Designing a nanobody against a Roadblock/LC7 domain

The target was a Roadblock/LC7 domain protein from Boseongicola, possibly one domain of a longer chain. Its site combined exposed strands, neighbouring helices and both ends of the chain. All structures and binding outcomes described here were computed, and none was measured.

Target sequence: MDVTKALDQFRADVEGCDLAAFADLNTSMILCVSASTRHAQEELDALTETAAAVLDGAISEGAQSLIGGEKAQTAITMTPVDVRVYLRASPAKSEALICLCSPDADMAKIVARGSATLASIMAEG

Starting nanobody sequence: QVQLQESGGGLVQPGGSLRLSCAASGRTFSGVSMGWFRQAPGKGREFVASIIVFKGSTDYTDSVKGRFTISRDNAKNTMYLQMNNLKPEDTATYYCARSSSIRRRLRPEDVSHWGQGTQVTVSS

Here is the predicted structure of the unmutated complex.
Amino acid sequence: MDVTKALDQFRADVEGCDLAAFADLNTSMILCVSASTRHAQEELDALTETAAAVLDGAISEGAQSLIGGEKAQTAITMTPVDVRVYLRASPAKSEALICLCSPDADMAKIVARGSATLASIMAEG
Amino acid sequence: QVQLQESGGGLVQPGGSLRLSCAASGRTFSGVSMGWFRQAPGKGREFVASIIVFKGSTDYTDSVKGRFTISRDNAKNTMYLQMNNLKPEDTATYYCARSSSIRRRLRPEDVSHWGQGTQVTVSS
Repeated sequence: MDVTKALDQFRADVEGCDLAAFADLNTSMILCVSASTRHAQEELDALTETAAAVLDGAISEGAQSLIGGEKAQTAITMTPVDVRVYLRASPAKSEALICLCSPDADMAKIVARGSATLASIMAEG
Repeated sequence: QVQLQESGGGLVQPGGSLRLSCAASGRTFSGVSMGWFRQAPGKGREFVASIIVFKGSTDYTDSVKGRFTISRDNAKNTMYLQMNNLKPEDTATYYCARSSSIRRRLRPEDVSHWGQGTQVTVSS
């Protein structure tokens, strides 16, 4: 499987997603990215650091401690200008999918198709 | 843009060892797989070894199995090739490679970014 092509297909399927990135939360490193517009390295770094913070960091640890559960599997941040979806591959894995989408994007479809894409990447090799 | 820089090549006697390094510039792009290819004069680039970055799975061409070891330091975004028991037929320019393809054995057409190359010469 070519992961960039898989991310291209995901973005085509869900409409309204400018960027999809496959990343490692432990190193805050993007492994592969698909985007419709150019993104500066600083912007990509910030997305990856945010993904690690919301899925593994103090926010995730606080929720886990309060309600007694596993690390966050999905995180969504919303502003008037974008929706960002962060998907963890599984509770035991550090790989994640980061999506930067329009505020009108279908979040349920992003989560469903993004999870399927991420599962497909993780099953290969 | 990702840039790949190899180092560690040189002249070594048969039976000797070398360790090649490949540093990727940019903090956010290592690829999903990385590997080493080699090219002797007048020949095409030949697959040597690969590693799937997020799984750690490795593969080797048959002629180097048991002698070469590919590894990666995730914290430094650096890949290594430990080459032991070197033979004259290992003489080549060695290229670091990055790919978005998840394959056990990379082909040259799977490679998205190549390094500049480092020369390894095994001679008496």

Residues are numbered sequentially along each chain, without an antibody numbering scheme. Every change was made in the binder and compared with the working design, the best one up to that point.

The first step combined p.Phe29Asp and p.Val32Ala in the binding loop CDR1. Phe29 had rested against the target's Ile30, Val33 and Leu44, and Val32 against its Val3 and Phe22. With these changes, the binder was predicted to hold the target more firmly, and it became the working design. Asp29 retained target Ile30 and Ala32 retained target Val3, while binder Ser30 gained a backbone hydrogen bond to target Ile30 and binder Phe54 reached target Ile121. Smaller side chains may have let the loop settle against the strand.

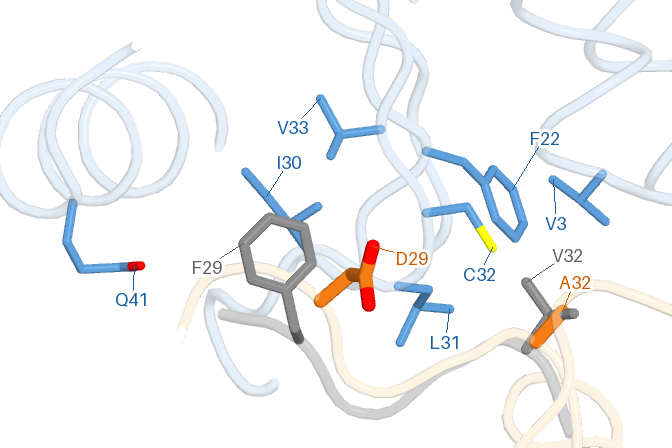
The changes p.Phe29Asp and p.Val32Ala near target Val3, Phe22, Ile30 and Val33, with old side chains in gray, new ones in orange and target residues in blue. Only one of the repeated predictions is pictured each time, with dashes for its possible hydrogen bonds; only those that persist from model to model count as bonds in the text.

Next came p.Asp29Val and p.Phe54Asn. Asp29 had touched target Ile30, while Phe54, in CDR2, had nestled among the target's Phe22, Leu31, Glu95, Ile121 and Met122. The pair was computed to be unfavorable for binding and was dropped. Val29 shifted to target Leu31, Cys32 and Val33, and Asn54 hydrogen-bonded to target Asp24 and Glu95 but lost Phe22, Ile121 and Met122. The polar bonds apparently did not repay the lost hydrophobic contact.

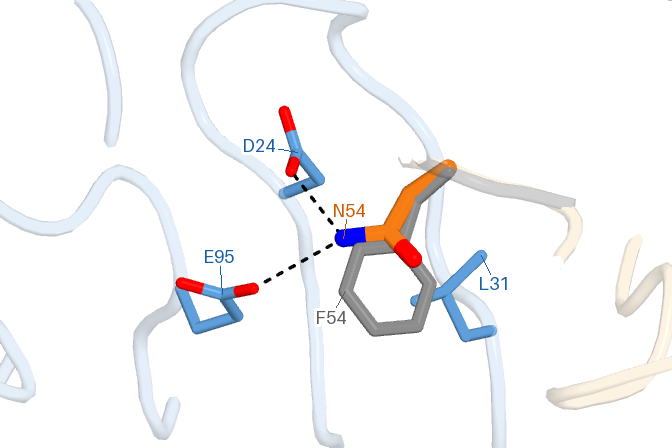
The change p.Phe54Asn beside target Asp24, Leu31 and Glu95, with the old binder laid onto the new pose.

The third step made p.Ser30Gly and p.Pro108Glu. Ser30 had bonded through its backbone to target Ile30, and Pro108, in CDR3, had no lasting target contact. Predicted affinity was about the same, so the working design stood. Gly30 only grazed the strand and Glu108 stayed clear, but binder Arg27 gained a backbone bond to target Ile30, perhaps compensating.

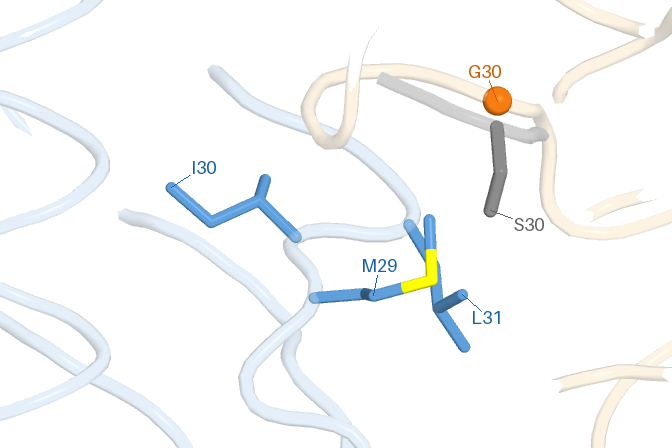
The change p.Ser30Gly beside target Met29, Ile30 and Leu31.

The changes p.Phe54Arg and p.Ser57Ala replaced the ring beside target Phe22 and Met122 and a serine that brushed target Gly125. They greatly impaired modelled binding and were discarded. No reliable complex emerged, so new contacts could not be read. Charged arginine was probably a poor fit for the largely hydrophobic pocket.

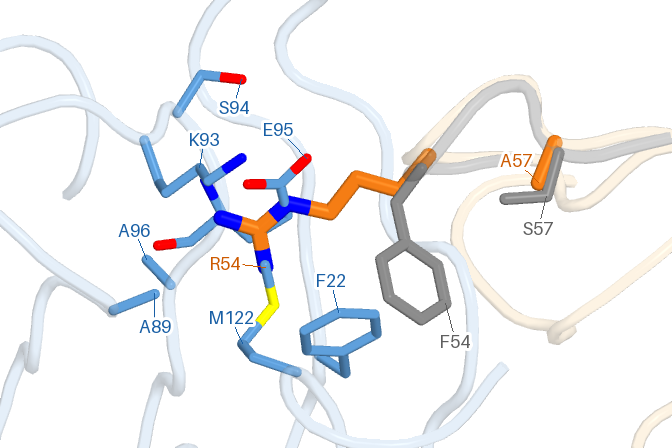
The changes p.Phe54Arg and p.Ser57Ala near target Phe22, Glu95 and Met122, with the variant laid onto the earlier pose.

The fifth step paired p.Arg27Thr with p.Ser100Asp. Arg27 had lightly touched target Gln41, while Ser100 had hydrogen-bonded to target Asp2 and paired its backbone with target Val3. The variant was expected to grip far more loosely and was set aside. Its position on the target was uncertain. Asp100 may have been repelled by target Asp2, and losing arginine near an acidic helix could have added to the cost.

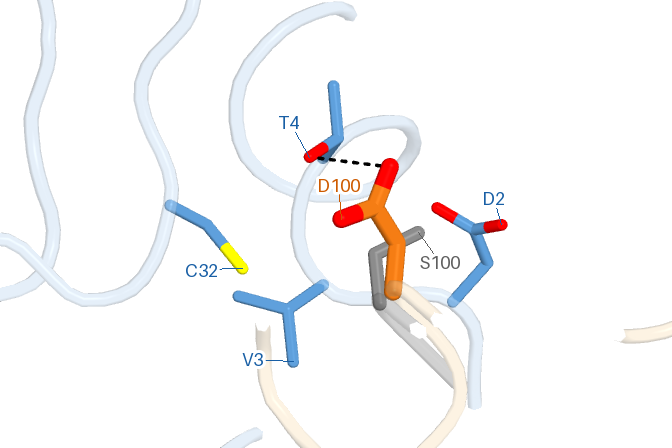
The change p.Ser100Asp beside target Asp2, Val3, Thr4 and Cys32.

In the sixth step, p.Asp29Phe restored the original residue where aspartate had met target Ile30, and p.Phe54Leu replaced the ring in the target's Phe22 pocket. The binder was predicted to hold far less firmly and was not kept. Phe29 made only glancing contact, and binder Ser30 lost its backbone bond. Leu54 touched target Phe22, Asp24, Leu31 and Glu95 but missed Ile121 and Met122, suggesting that hydrophobicity without the ring's reach was insufficient.

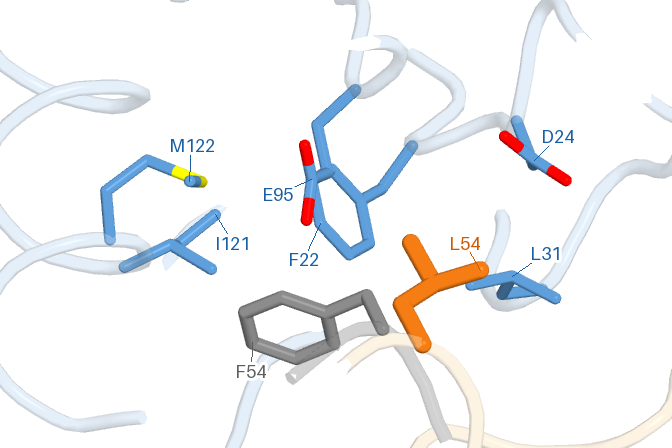
The change p.Phe54Leu among target Phe22, Leu31, Glu95, Ile121 and Met122.

The pair p.Ala32Ser and p.Ile102Trp altered residues that both touched target Val3. Ile102 had also bonded to the backbone of target Met1 and lain against Met1 and Glu124. The pair was computed to be strongly unfavorable and was rejected. The binder found no dependable placement. Tryptophan may have been too bulky between the target's chain ends, or serine too polar beside its Val3.

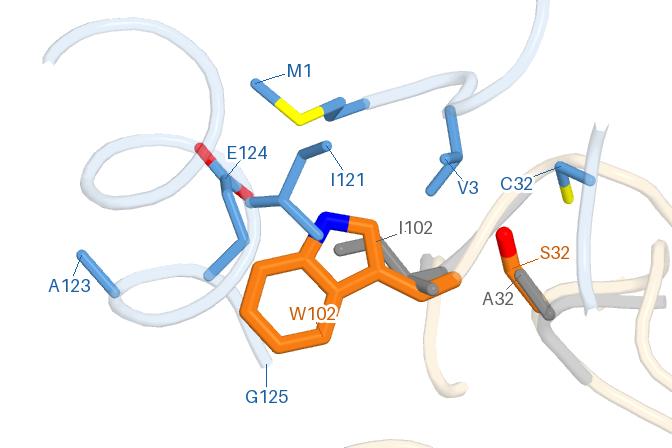
The changes p.Ile102Trp and p.Ala32Ser near target Met1, Val3 and Glu124, with the variant laid onto the earlier pose.

The eighth step introduced p.Lys55Arg and p.Ser100Thr. Lys55 had hydrogen-bonded to the backbone of target Met122 and Glu124, and Ser100 to target Asp2 and Val3. Predicted affinity worsened, and the working design stood. Both replacements kept those bonds, with Arg55 adding target Gly125 and Thr100 adding target Thr4 and Cys32. Binder Ile102, however, lost target Val3, possibly because threonine's extra methyl group displaced the loop.

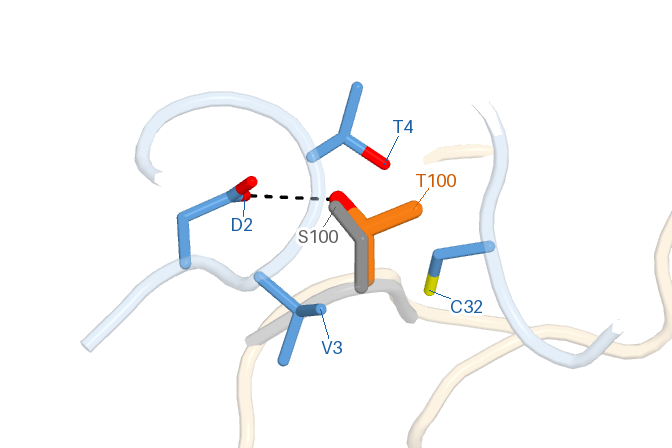
The change p.Ser100Thr beside target Asp2, Val3, Thr4 and Cys32.

Then p.Asp29Gly and p.Ser100Phe removed the side chains touching target Ile30 and Asp2, respectively. They severely impaired modelled binding and were dropped. Gly29 scarcely met the strand. Phe100 kept the backbone bond to target Val3 and leaned on Thr4, but had no hydroxyl to offer Asp2. That loss, or a floppier CDR1, could have been responsible.

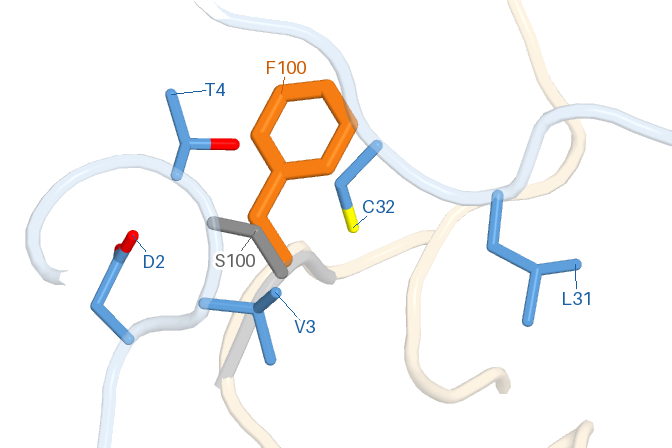
The change p.Ser100Phe beside target Asp2, Val3 and Thr4.

The tenth step combined p.Val53Arg and p.Ile102Val. Val53 had skimmed target Leu31, and Ile102 had contacted target Met1, Val3 and Glu124. The variant was expected to grip about as tightly as the working design, which was retained. Arg53 stayed peripheral, and Val102 lost target Val3 but kept Met1 and Glu124. New hydrogen bonds from binder Arg27 and Ser30 to the target's backbone may have offset the loss.

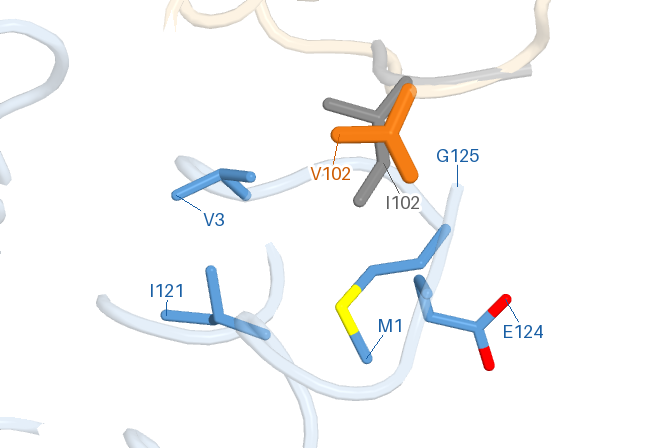
The change p.Ile102Val near target Met1, Val3 and Glu124.

The changes p.Ser30Gly and p.Phe54Val altered the serine bonded to target Ile30 and the ring spanning target Leu31 and Met122. With them, the binder was predicted to hold far less firmly, and it was discarded. No trustworthy pose was obtained. Since Gly30 had been tolerated earlier, the likelier cause was valine, too short to fill the pocket.

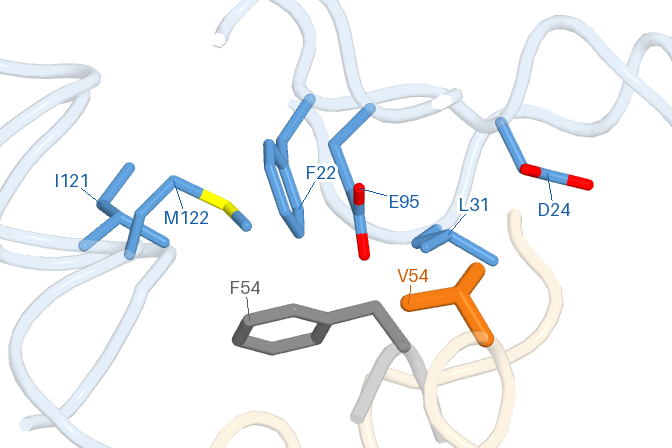
The change p.Phe54Val among target Phe22, Leu31, Ile121 and Met122.

The twelfth step made p.Thr28Ile and p.Phe54Gln. Thr28 had lain against the target's helical Gln41 and Leu44, and Phe54 in its Phe22 pocket. The pair was computed to be very unfavorable and was not adopted. The arrangement of the complex was unresolved. Polar glutamine probably replaced the ring poorly, though the effect of Ile28 could not be separated.

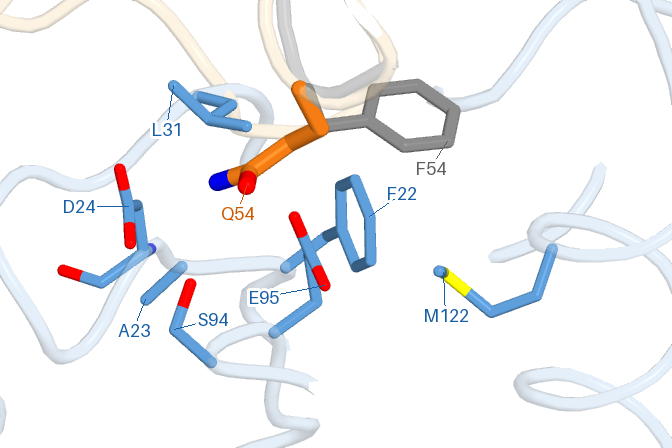
The change p.Phe54Gln near target Phe22, Leu31 and Met122, with the variant laid onto the earlier pose.

Next were p.Ser30Leu and p.Ser101Glu. Ser30 had bonded to the backbone of target Ile30, and Ser101 had just grazed target Met1 and Asp2. Predicted affinity improved, and this became the working design. Leu30 lay against target Met29 and Leu31 and formed a backbone bond with Leu31. Glu101 hydrogen-bonded to the backbone of target Met1 and Asp2, despite sharing the latter's charge, and binder Arg27 gained a salt bridge to target Asp45. Either the hydrophobic cover or the added bonds could have supplied the gain.

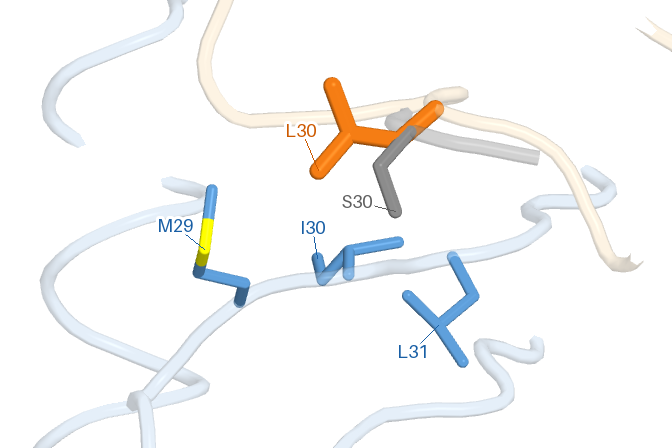
The change p.Ser30Leu beside target Met29, Ile30 and Leu31.

The pair p.Ser100Thr and p.Glu101Thr altered the neighbours that bonded to target Met1, Asp2 and Val3. It impaired modelled binding and was dropped. Thr100 again kept its bonds and reached target Thr4 and Cys32, but Thr101 made little contact, and binder Thr28 and Asp29 lost their contacts with target Ile30. Glutamate's bonds were probably useful, although Thr100 was also suspect, having appeared in an earlier setback.

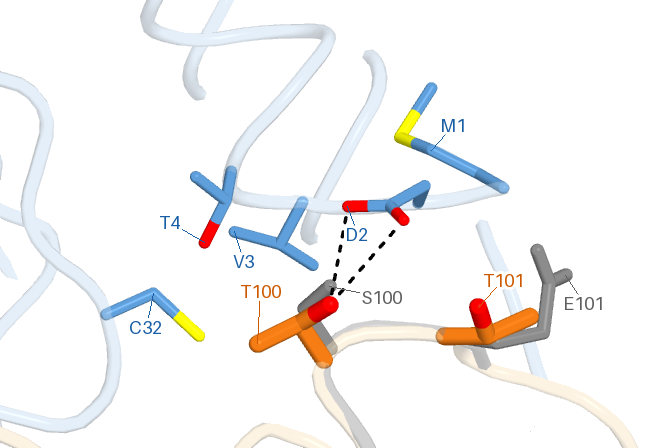
The changes p.Ser100Thr and p.Glu101Thr beside target Met1, Asp2, Val3 and Thr4.

The fifteenth step introduced p.Asp29Trp and p.Gly31Met, at residues whose backbones had paired with target Ile30 and Leu31, respectively. The variant was expected to grip far more loosely and was rejected. It could not be placed with confidence. Large side chains plausibly kept the two backbones apart.

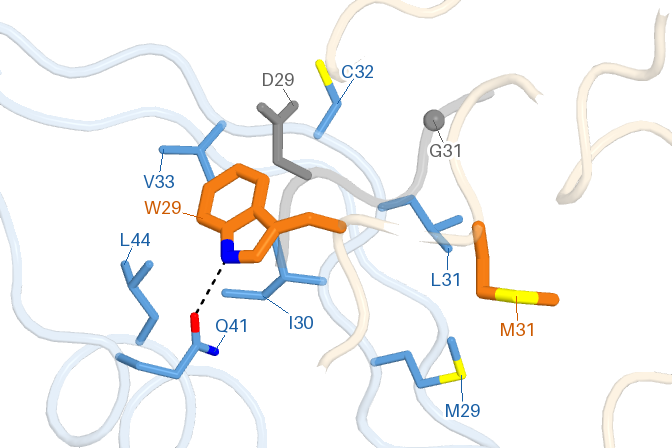
The changes p.Asp29Trp and p.Gly31Met near target Ile30, Leu31, Cys32 and Val33.

Then came p.Gly31Trp and p.Phe54Asp. Gly31 had bonded to target Leu31, and Phe54 had filled the adjoining pocket. The binder was predicted to hold far less firmly and was set aside. Again no credible pose emerged. Tryptophan may have crowded the strand, while aspartate would have put negative charge among hydrophobic residues and near target Glu95.

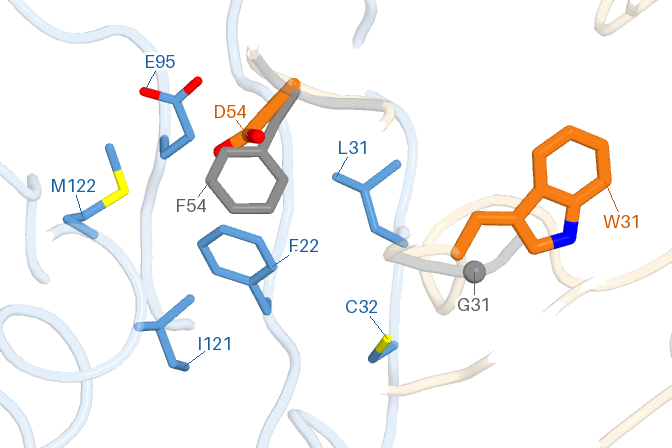
The changes p.Phe54Asp and p.Gly31Trp near target Phe22, Leu31 and Glu95, with the variant laid onto the earlier pose.

The seventeenth step combined p.Lys55Thr and p.Arg98Lys. Lys55 had bonded to the backbone of target Met122 and Glu124, and Arg98 had brushed target Leu31 and Cys32. The pair was computed to be favorable and was kept. Thr55 gave up those bonds and rested on target Gly125, which binder Phe54 now also reached, while Lys98 had no persistent contact. A shorter residue at 55 may have let the target's tail approach the ring, but the contacts did not clearly explain the gain.

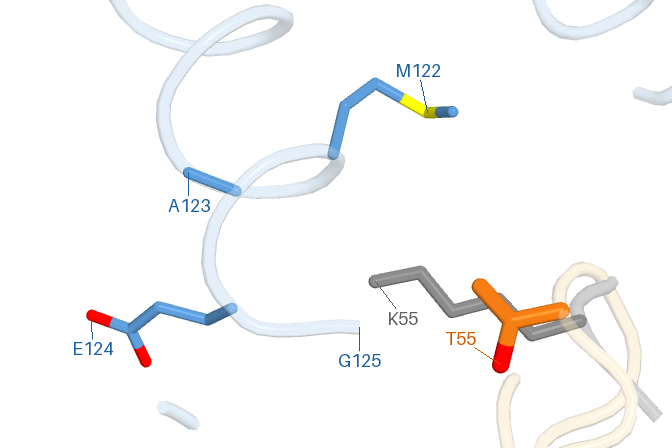
The change p.Lys55Thr beside target Met122, Ala123, Glu124 and Gly125.

This design was the best overall, carrying p.Phe29Asp, p.Ser30Leu, p.Val32Ala, p.Lys55Thr, p.Arg98Lys and p.Ser101Glu. Its predicted binding was far better than that of the starting nanobody, and its interface was modelled with confidence.

Final nanobody sequence: QVQLQESGGGLVQPGGSLRLSCAASGRTDLGASMGWFRQAPGKGREFVASIIVFTGSTDYTDSVKGRFTISRDNAKNTMYLQMNNLKPEDTATYYCAKSSEIRRRLRPEDVSHWGQGTQVTVSS

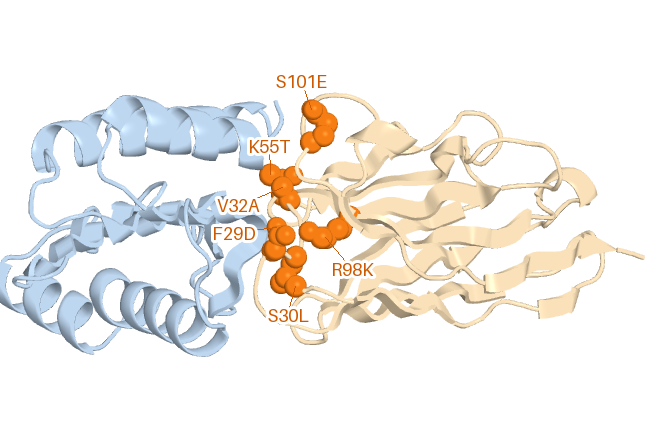
The whole final complex, with the target in pale blue, the binder in pale orange and side chains that differ from the start as orange spheres.

The predictions favored a binder that engaged three parts of this target, although paired changes left each individual preference an inference. Along the target's Ile30 and Leu31, they favored close backbone pairing by CDR1, with aspartate at binder position 29, hydrophobic leucine at 30, glycine at 31 and small alanine at 32. Binder Arg27 complemented the acidic target Asp45 and Glu49 nearby. In the pocket formed by target Phe22, Leu31, Ile121 and Met122, they favored the aromatic Phe54, with short Thr55 beside it. At the target's amino terminus, they favored a small hydroxyl-bearing serine at binder position 100, a hydrogen-bonding glutamate at 101 and an aliphatic isoleucine or valine at 102.

The choices to avoid, by the same predictions, were smaller, polar or charged substitutes for Phe54, bulky residues at binder positions 29, 31 and 102, and anything larger than serine or acidic at 100. Extra contacts alone did not ensure stronger predicted binding, and the favored designs preserved both the backbone pairing and the filled pocket.